Tuning a minibinder against a bacterial DUF5615 protein

The starting design is an 81-residue helical minibinder that rests mainly its third and fourth helices against a helix of its target, a bacterial DUF5615 domain-containing protein. Every structure and binding effect described here is computed, and none has been measured.

Target sequence: MPKILLDENIPKRLKFRLLEVEPDVFTVRDMDWLSVKNGKLLALAVENRFDIFVTTDKNIPFQHNISQIDLAFIVLNVSNLKYEFIQPLLPQIFMLIPNAAKGQVYSLHV

Starting design: GIEEKIEEILRKLGKEFSREVVERLRELIKRDKEMQAVLAEIFEEGRKRGDEDKAARFLKRAAEAVKNELAKELREKAEEQ

In silico complex, binder last:
Amino acid sequence: MPKILLDENIPKRLKFRLLEVEPDVFTVRDMDWLSVKNGKLLALAVENRFDIFVTTDKNIPFQHNISQIDLAFIVLNVSNLKYEFIQPLLPQIFMLIPNAAKGQVYSLHV
Amino acid sequence: GIEEKIEEILRKLGKEFSREVVERLRELIKRDKEMQAVLAEIFEEGRKRGDEDKAARFLKRAAEAVKNELAKELREKAEEQ
């Protein structure tokens, strides 16, 4: 059962919507990690046995060493961070959750 | 309405989950506007697709998430002692 971490700017409504398929979803806020810098955040996620990190950070695909991080990355390529702009990506997110491979970056587009 | 359907589902979940899990889920539904919005989406999608059990499946998974959160809180308390 994948354990999913949602980056801090992901709408809470997505967290609740993902419960439809996975009960083990947490936000950076849920973990009390809002003050944690990006590099340390990913290390904490791996240490706490997260499998998937969901973010809107479009720079993730271009960072070197991403394949060495023991997480699957789902990057939401949206023009607006409001839930209604993320909602069309739900089918792709639902398909990836059981299939996402660690060390891989999955960039999702409408 | 939808509130009556939610209470019927919560009563059935009481047969599978502890009272504390179901009460926490009930409070989440009562107080959290984002959960309320998601439930409205789930009920509407079920209606449009003829899936009368969609909300029940969703709420069962939400109860599982609450159960996992409670278990984590209890472990963290034990470690602090």
């Amino acid at each position: 059962m994948p354990k999913i971490l949602l980056d801090e700017n992901i709408p809470k409504r997505l967290k609740f919507r993902l419960l439809e398929v996975e009960p083990d979803v947490f936000t950076v806020r849920d973990m009390d990690w809002l003050s944690v810098k990006n590099g340390k955040l990913l290390a904490l996620a791996v240490e706490n046995r997260f499998d998937i990190f969901v973010t809107t950070d479009k720079n993730i695909p271009f960072q070197h060493n991403i394949s060495q991080i023991d997480l699957a990355f789902i990057v939401l390529n949206v023009s607006n961070l409001k839930y209604e702009f993320i909602q069309p990506l739900l089918p792709q997110i639902f398909m990836l959750i059981p299939n996402a491979a660690k060390g891989q970056v999955y960039s999702l587009h409408v | 309405g939808i509130e009556e359907k939610i209470e019927e589902i919560l009563r059935k979940l009481g047969k599978e989950f502890s009272r504390e899990v179901v009460e926490r889920l009930r409070e989440l539904i009562k107080r959290d506007k984002e959960m309320q919005a998601v439930l409205a989406e789930i009920f509407e999608e079920g209606r449009k697709r003829g899936d009368e059990d969609k909300a029940a499946r969703f709420l069962k998974r939400a109860a599982e998430a609450v159960k996992n959160e409670l278990a984590k809180e209890l472990r963290e308390k034990a470690e602090e002692q």

The binder's L28, D32, E34, M35, V38 and F58 gather around the target's F16. Nearby, acidic binder side chains pair with the target's K12, R13 and R17, while binder K54 pairs with target E20. Each step mutates the baseline, meaning the best design so far.

Step 1 is E34→Y, replacing a binder glutamate that lies against the target's K12, R13 and F16 and forms a salt bridge with R13. The variant ranks worse. Tyrosine keeps the same neighbors but cannot pair charges, a loss that seems to outweigh new polar contacts elsewhere.

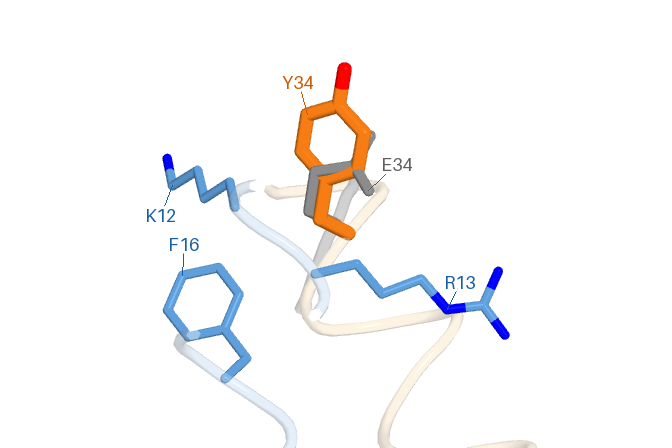
E34→Y beside target K12, R13 and F16, with the old side chain gray, the new one orange and target residues blue. The close-ups each come from a single predicted structure, whose polar contacts are dashed; the text counts only contacts that most of the models share.

Step 2, M35→V, changes a methionine resting on the target's F16. It is predicted to diminish binding sharply. Valine still touches the ring, so the contacts alone don't explain the drop, though a short, branched side chain may fit less snugly than flexible methionine.

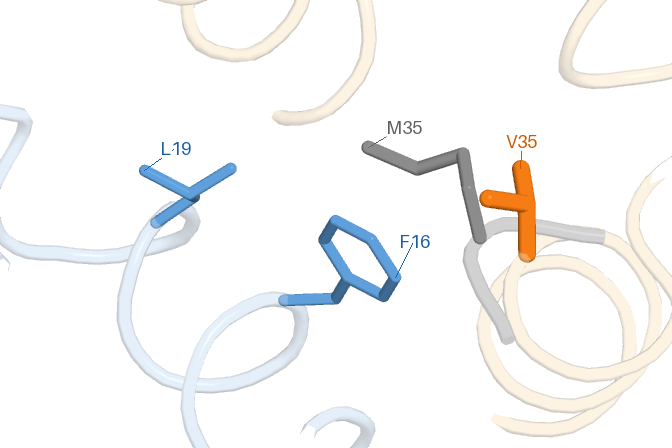
M35→V with target F16 and L19.

Step 3 combines E41→H and I42→V. The glutamate forms a salt bridge with target R17 and a hydrogen bond with target Y83, while the isoleucine leans on R17. The pair ranks far worse, and no reliable bound arrangement emerges. Losing the charge is a plausible cause, but this step cannot separate the mutations.

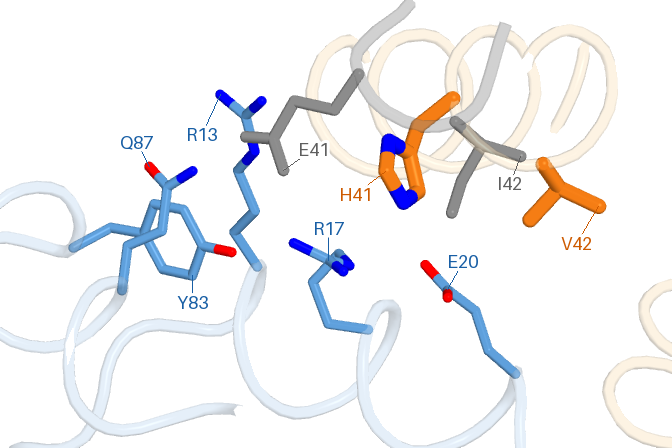
E41→H and I42→V among target R13, R17, E20, Y83 and Q87.

Step 4 makes F58→V and R61→Q on the fourth helix, where the phenylalanine covers the target's F16, L19 and E20 and the arginine also meets L19. This design underperforms badly in silico and cannot be placed with confidence. Shortening both side chains may remove too much packing surface.

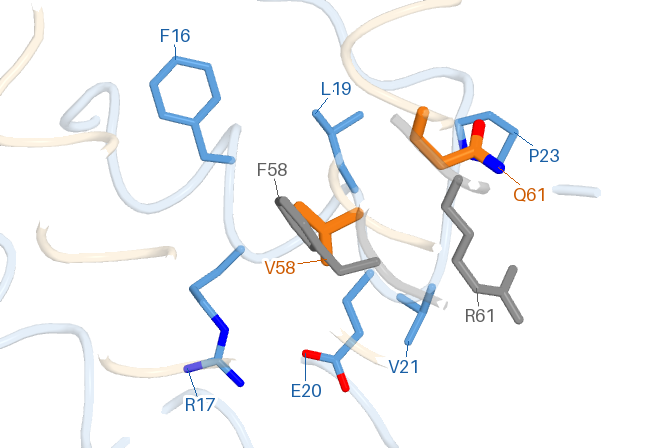
F58→V and R61→Q facing target F16, L19, E20 and their neighbors.

Step 5, V38→A, trims a valine nestled among the target's R13, F16 and R17. The design is predicted to bind better and becomes the baseline. Alanine touches R17, and binder E41 gains a salt bridge to target R13 and a hydrogen bond to target Q87. The smaller, helix-friendly residue may let its neighbors settle closer.

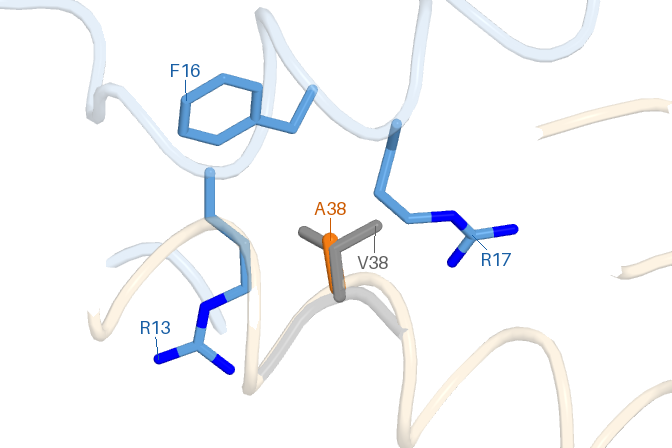
V38→A with target R13, F16 and R17.

Step 6 pairs E41→Y with E64→Y. Binder E41 now links the target's R13, R17, Y83 and Q87, whereas E64 only grazes target P23. The result ranks far worse, with its placement uncertain. Disrupting the charged network is the likelier cause, although neither tyrosine is tested alone.

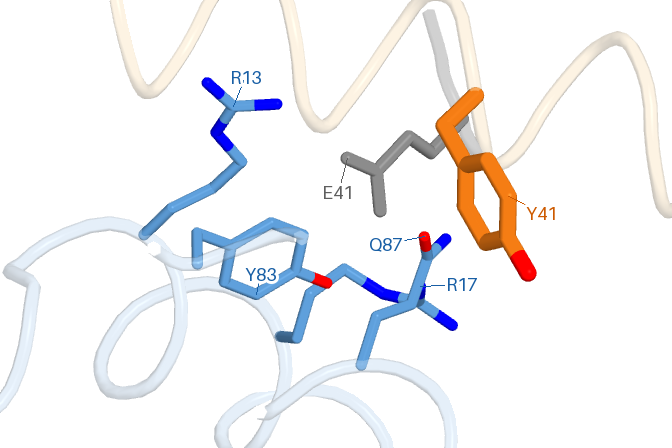
E41→Y laid onto the earlier design's pose, near target R13, R17, Y83 and Q87.

Step 7 brings A37→E, at an alanine touching target R13, and E64→V, at the glutamate skimming target P23. The ranking is essentially unchanged, so the baseline stays. The new glutamate lies against R13 without forming a salt bridge, and valine settles onto P23. Neither appears to add much, unless their effects cancel.

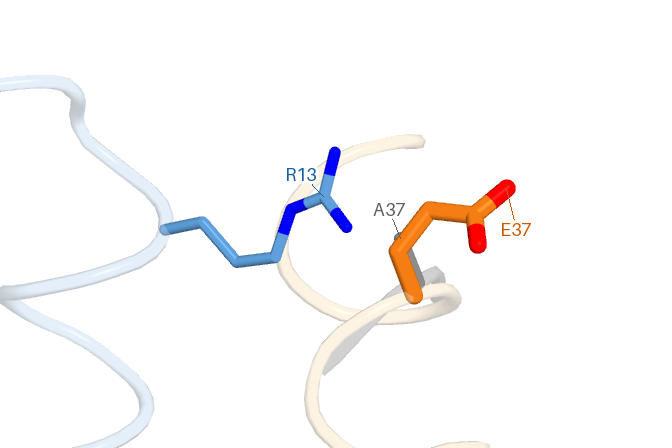
A37→E beside target R13.

In step 8, E41→D shortens the glutamate linking target R13, R17, Y83 and Q87. Alongside it, R61→F replaces an arginine that lies along target L19, E20 and V21 and hydrogen-bonds to E20's backbone. Together they are expected to hurt greatly. Aspartate keeps the salt bridges but no longer reaches Y83 or Q87, while phenylalanine adds target P23 and gives up the backbone bond. Lost hydrogen bonding at either site could be responsible.

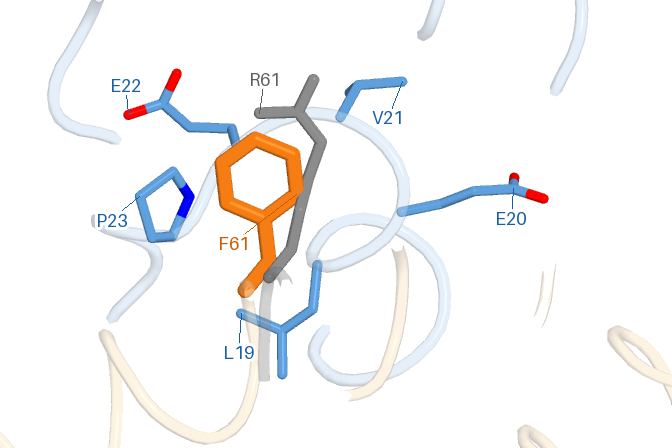
R61→F along target L19 through P23.

Step 9, K54→T, removes a lysine that pairs with target E20 but also sits near the like-charged target R17. Predicted binding is far worse. Threonine hardly reaches E20, suggesting that the salt bridge is worth more than any relief from repulsion.

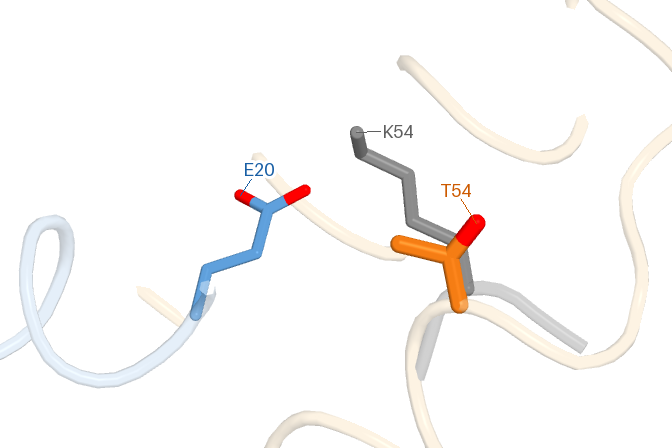
K54→T beside target E20.

Step 10 tries A38→E at the alanine touching target R17. It ranks far worse and yields no dependable pose. An acid beside an arginine sounds attractive, but there is probably too little room here for glutamate.

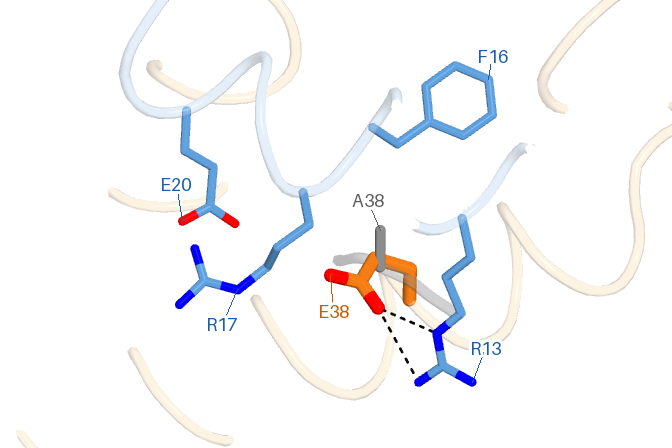
A38→E among target R13, F16, R17 and E20.

Step 11 changes the same alanine against target R17, this time with A38→T. The variant underperforms in silico. Threonine touches target F16 as well as R17, but binder L28 leaves F16 and binder E34 loses its salt bridge to target R13. Like the original valine, a branched side chain may prop the surfaces apart.

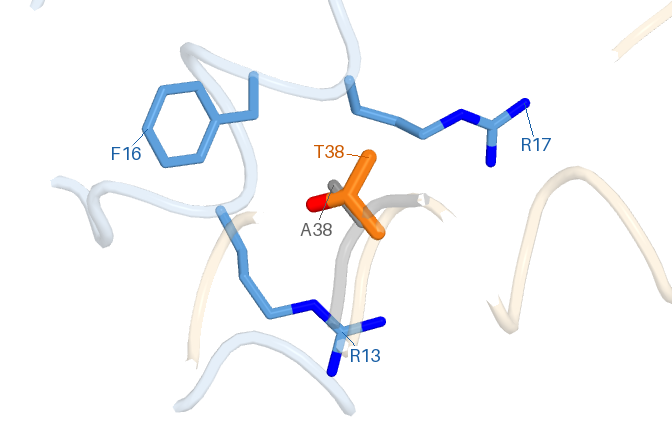
A38→T with target R13, F16 and R17.

Step 12 is E45→F, at a glutamate that pairs with target R17 while lying near the acidic target E20. It is predicted to diminish binding severely. Phenylalanine finds no lasting partner, binder A38 and I42 slip off R17, and binder E41 stops packing against target Y83. The salt bridge may hold R17 where its other partners need it.

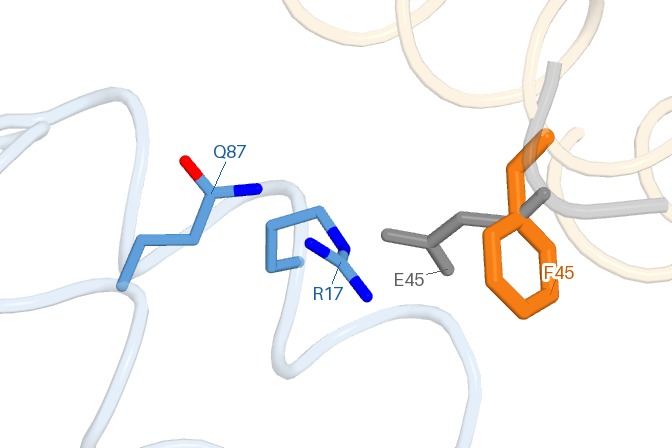
E45→F with target R17 and Q87.

Step 13 joins F58→H, at the ring covering target F16, L19 and E20, with E64→V, at the fringe of target P23. The combination ranks far worse. Histidine hydrogen-bonds to F16's backbone, but its packing shifts from F16 to target R17, and binder L28 and E34 also lose F16. Valine makes no stable contact. Weaker burial of F16 is a likely reason, though the histidine is not tested alone.

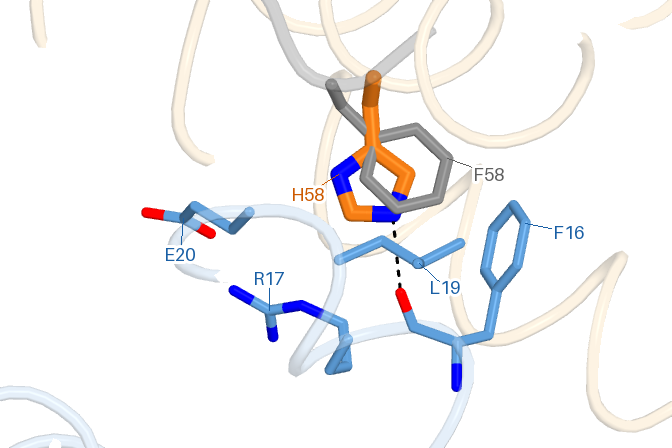
F58→H facing target F16, R17, L19 and E20.

Step 14 makes I42→V, at the isoleucine against target R17, and K72→R, at a lysine with no consistent target contact. The pair is predicted to boost binding, and both mutations enter the baseline. Valine retains R17, while arginine reaches target F26, perhaps extending the interface by laying its flat end against the ring. The credit cannot be divided, but valine's acceptance here points toward E41→H as the trouble in step 3.

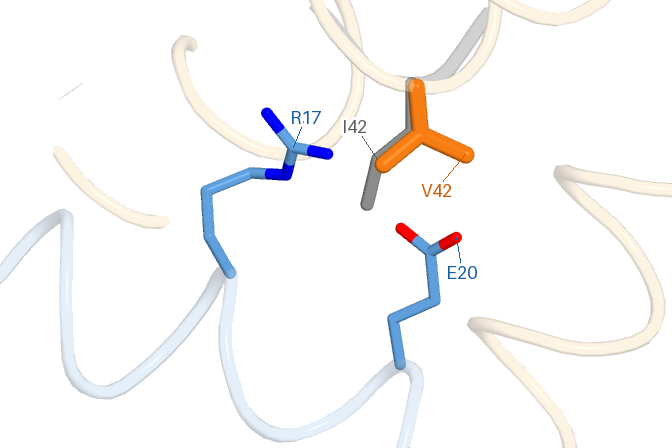
I42→V beside target R17 and E20.

Step 15 enlarges two alanines through A38→K and A65→Y. In this baseline, the first touches target F16 and R17 and the second touches target P23. The design ranks far worse, without a trustworthy pose. Lysine would bring bulk and positive charge to a tight spot beside arginines, though the tyrosine could also interfere.

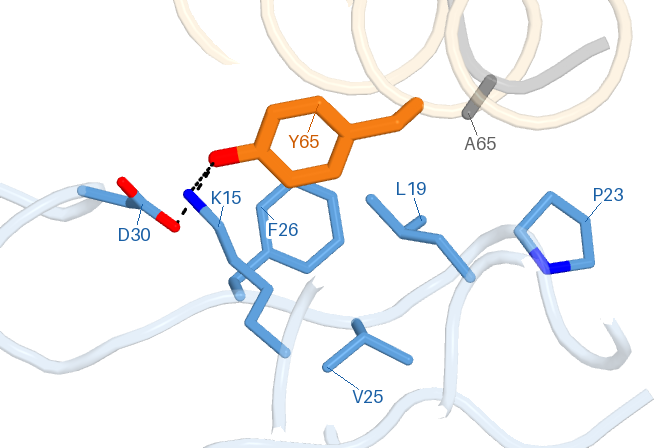
A65→Y near target K15, L19, P23, V25, F26 and D30.

Step 16, R72→H, replaces the arginine resting on target F26. It is expected to hurt. Histidine loses F26 and merely brushes target M31, although binder E69 gains a salt bridge to target K15. Arginine's reach seems to matter.

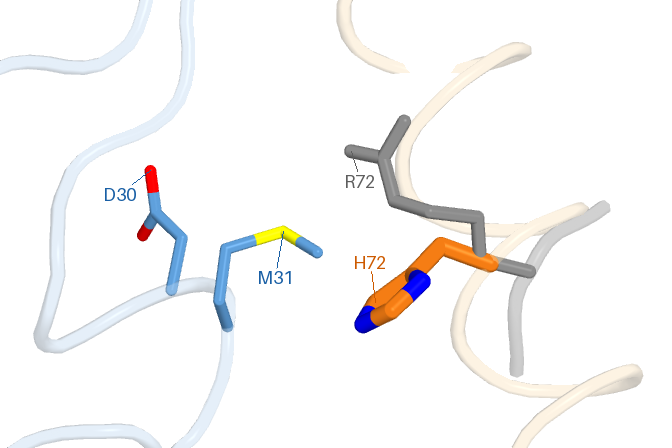
R72→H near target D30 and M31, with the old binder laid onto the new pose.

Step 17 tests E41→W, at the glutamate joining target R13, R17, Y83 and Q87. It underperforms heavily in silico, and its position on the target is unresolved. A bulky, neutral ring presumably cannot sustain that polar network.

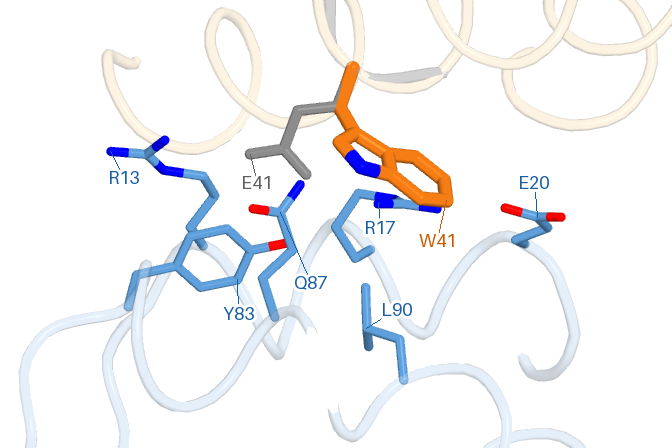
E41→W laid onto the earlier design's pose, near target R13, R17, Y83 and Q87.

Step 18 combines A37→L, at the alanine against target R13, with F58→Y, at the ring currently touching target F16 and E20. The design ranks better, and both mutations are kept. Leucine stays on R13, while tyrosine covers target F16, L19 and E20 and hydrogen-bonds to F16's backbone. Binder K54 also no longer sits close to target R17. Unlike histidine, tyrosine adds the hydrogen bond while preserving F16 packing, which may explain the gain, though leucine could contribute too.

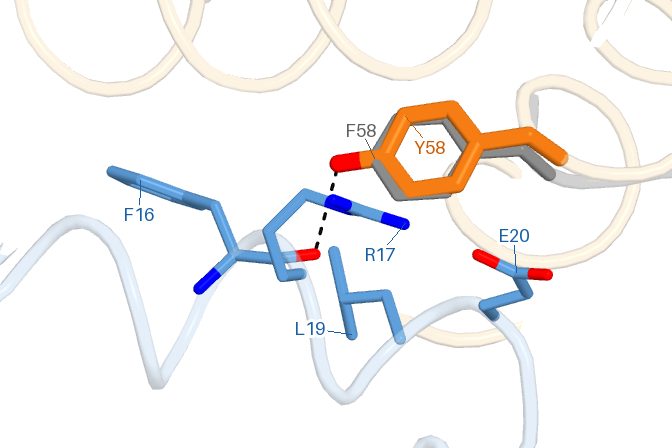
F58→Y facing target F16, R17, L19 and E20.

That design is the best overall. It carries A37→L, V38→A, I42→V, F58→Y and K72→R, ranks far better than the start, and has a confidently predicted interface.

Final design: GIEEKIEEILRKLGKEFSREVVERLRELIKRDKEMQLALAEVFEEGRKRGDEDKAARYLKRAAEAVKNELARELREKAEEQ

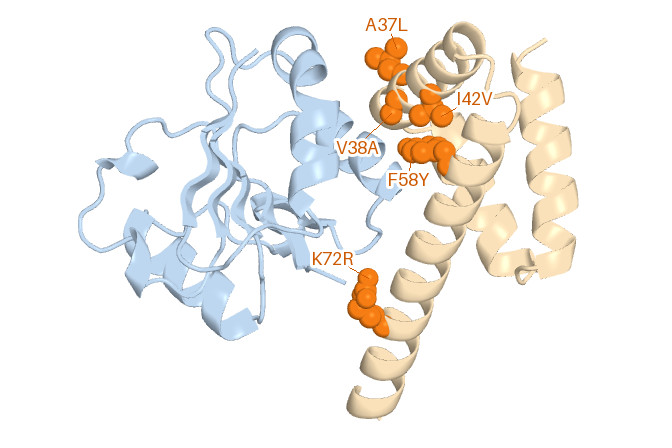
The final complex, with the target pale blue, the binder pale orange and side chains that differ from the start as orange spheres.

Against this target, the predictions favor a binder that encloses F16 and matches the charges around it. On the binder, that means methionine at 35 and a phenylalanine or tyrosine ring at 58, with acids at 32, 34, 41 and 45 facing the target's K12, R13 and R17. Glutamate suits position 41 because it also reaches the target's Y83 and Q87. Binder K54 and R61 hold the side chain and backbone of target E20, and arginine at 72 extends to target F26.

The predictions also favor keeping binder position 38 as small as alanine, and they accommodate leucine at 37 and valine at 42. They argue against crowding position 38, shrinking the side chains at 35 and 58, or trading salt bridges for neutral or aromatic residues, even where a like charge sits nearby.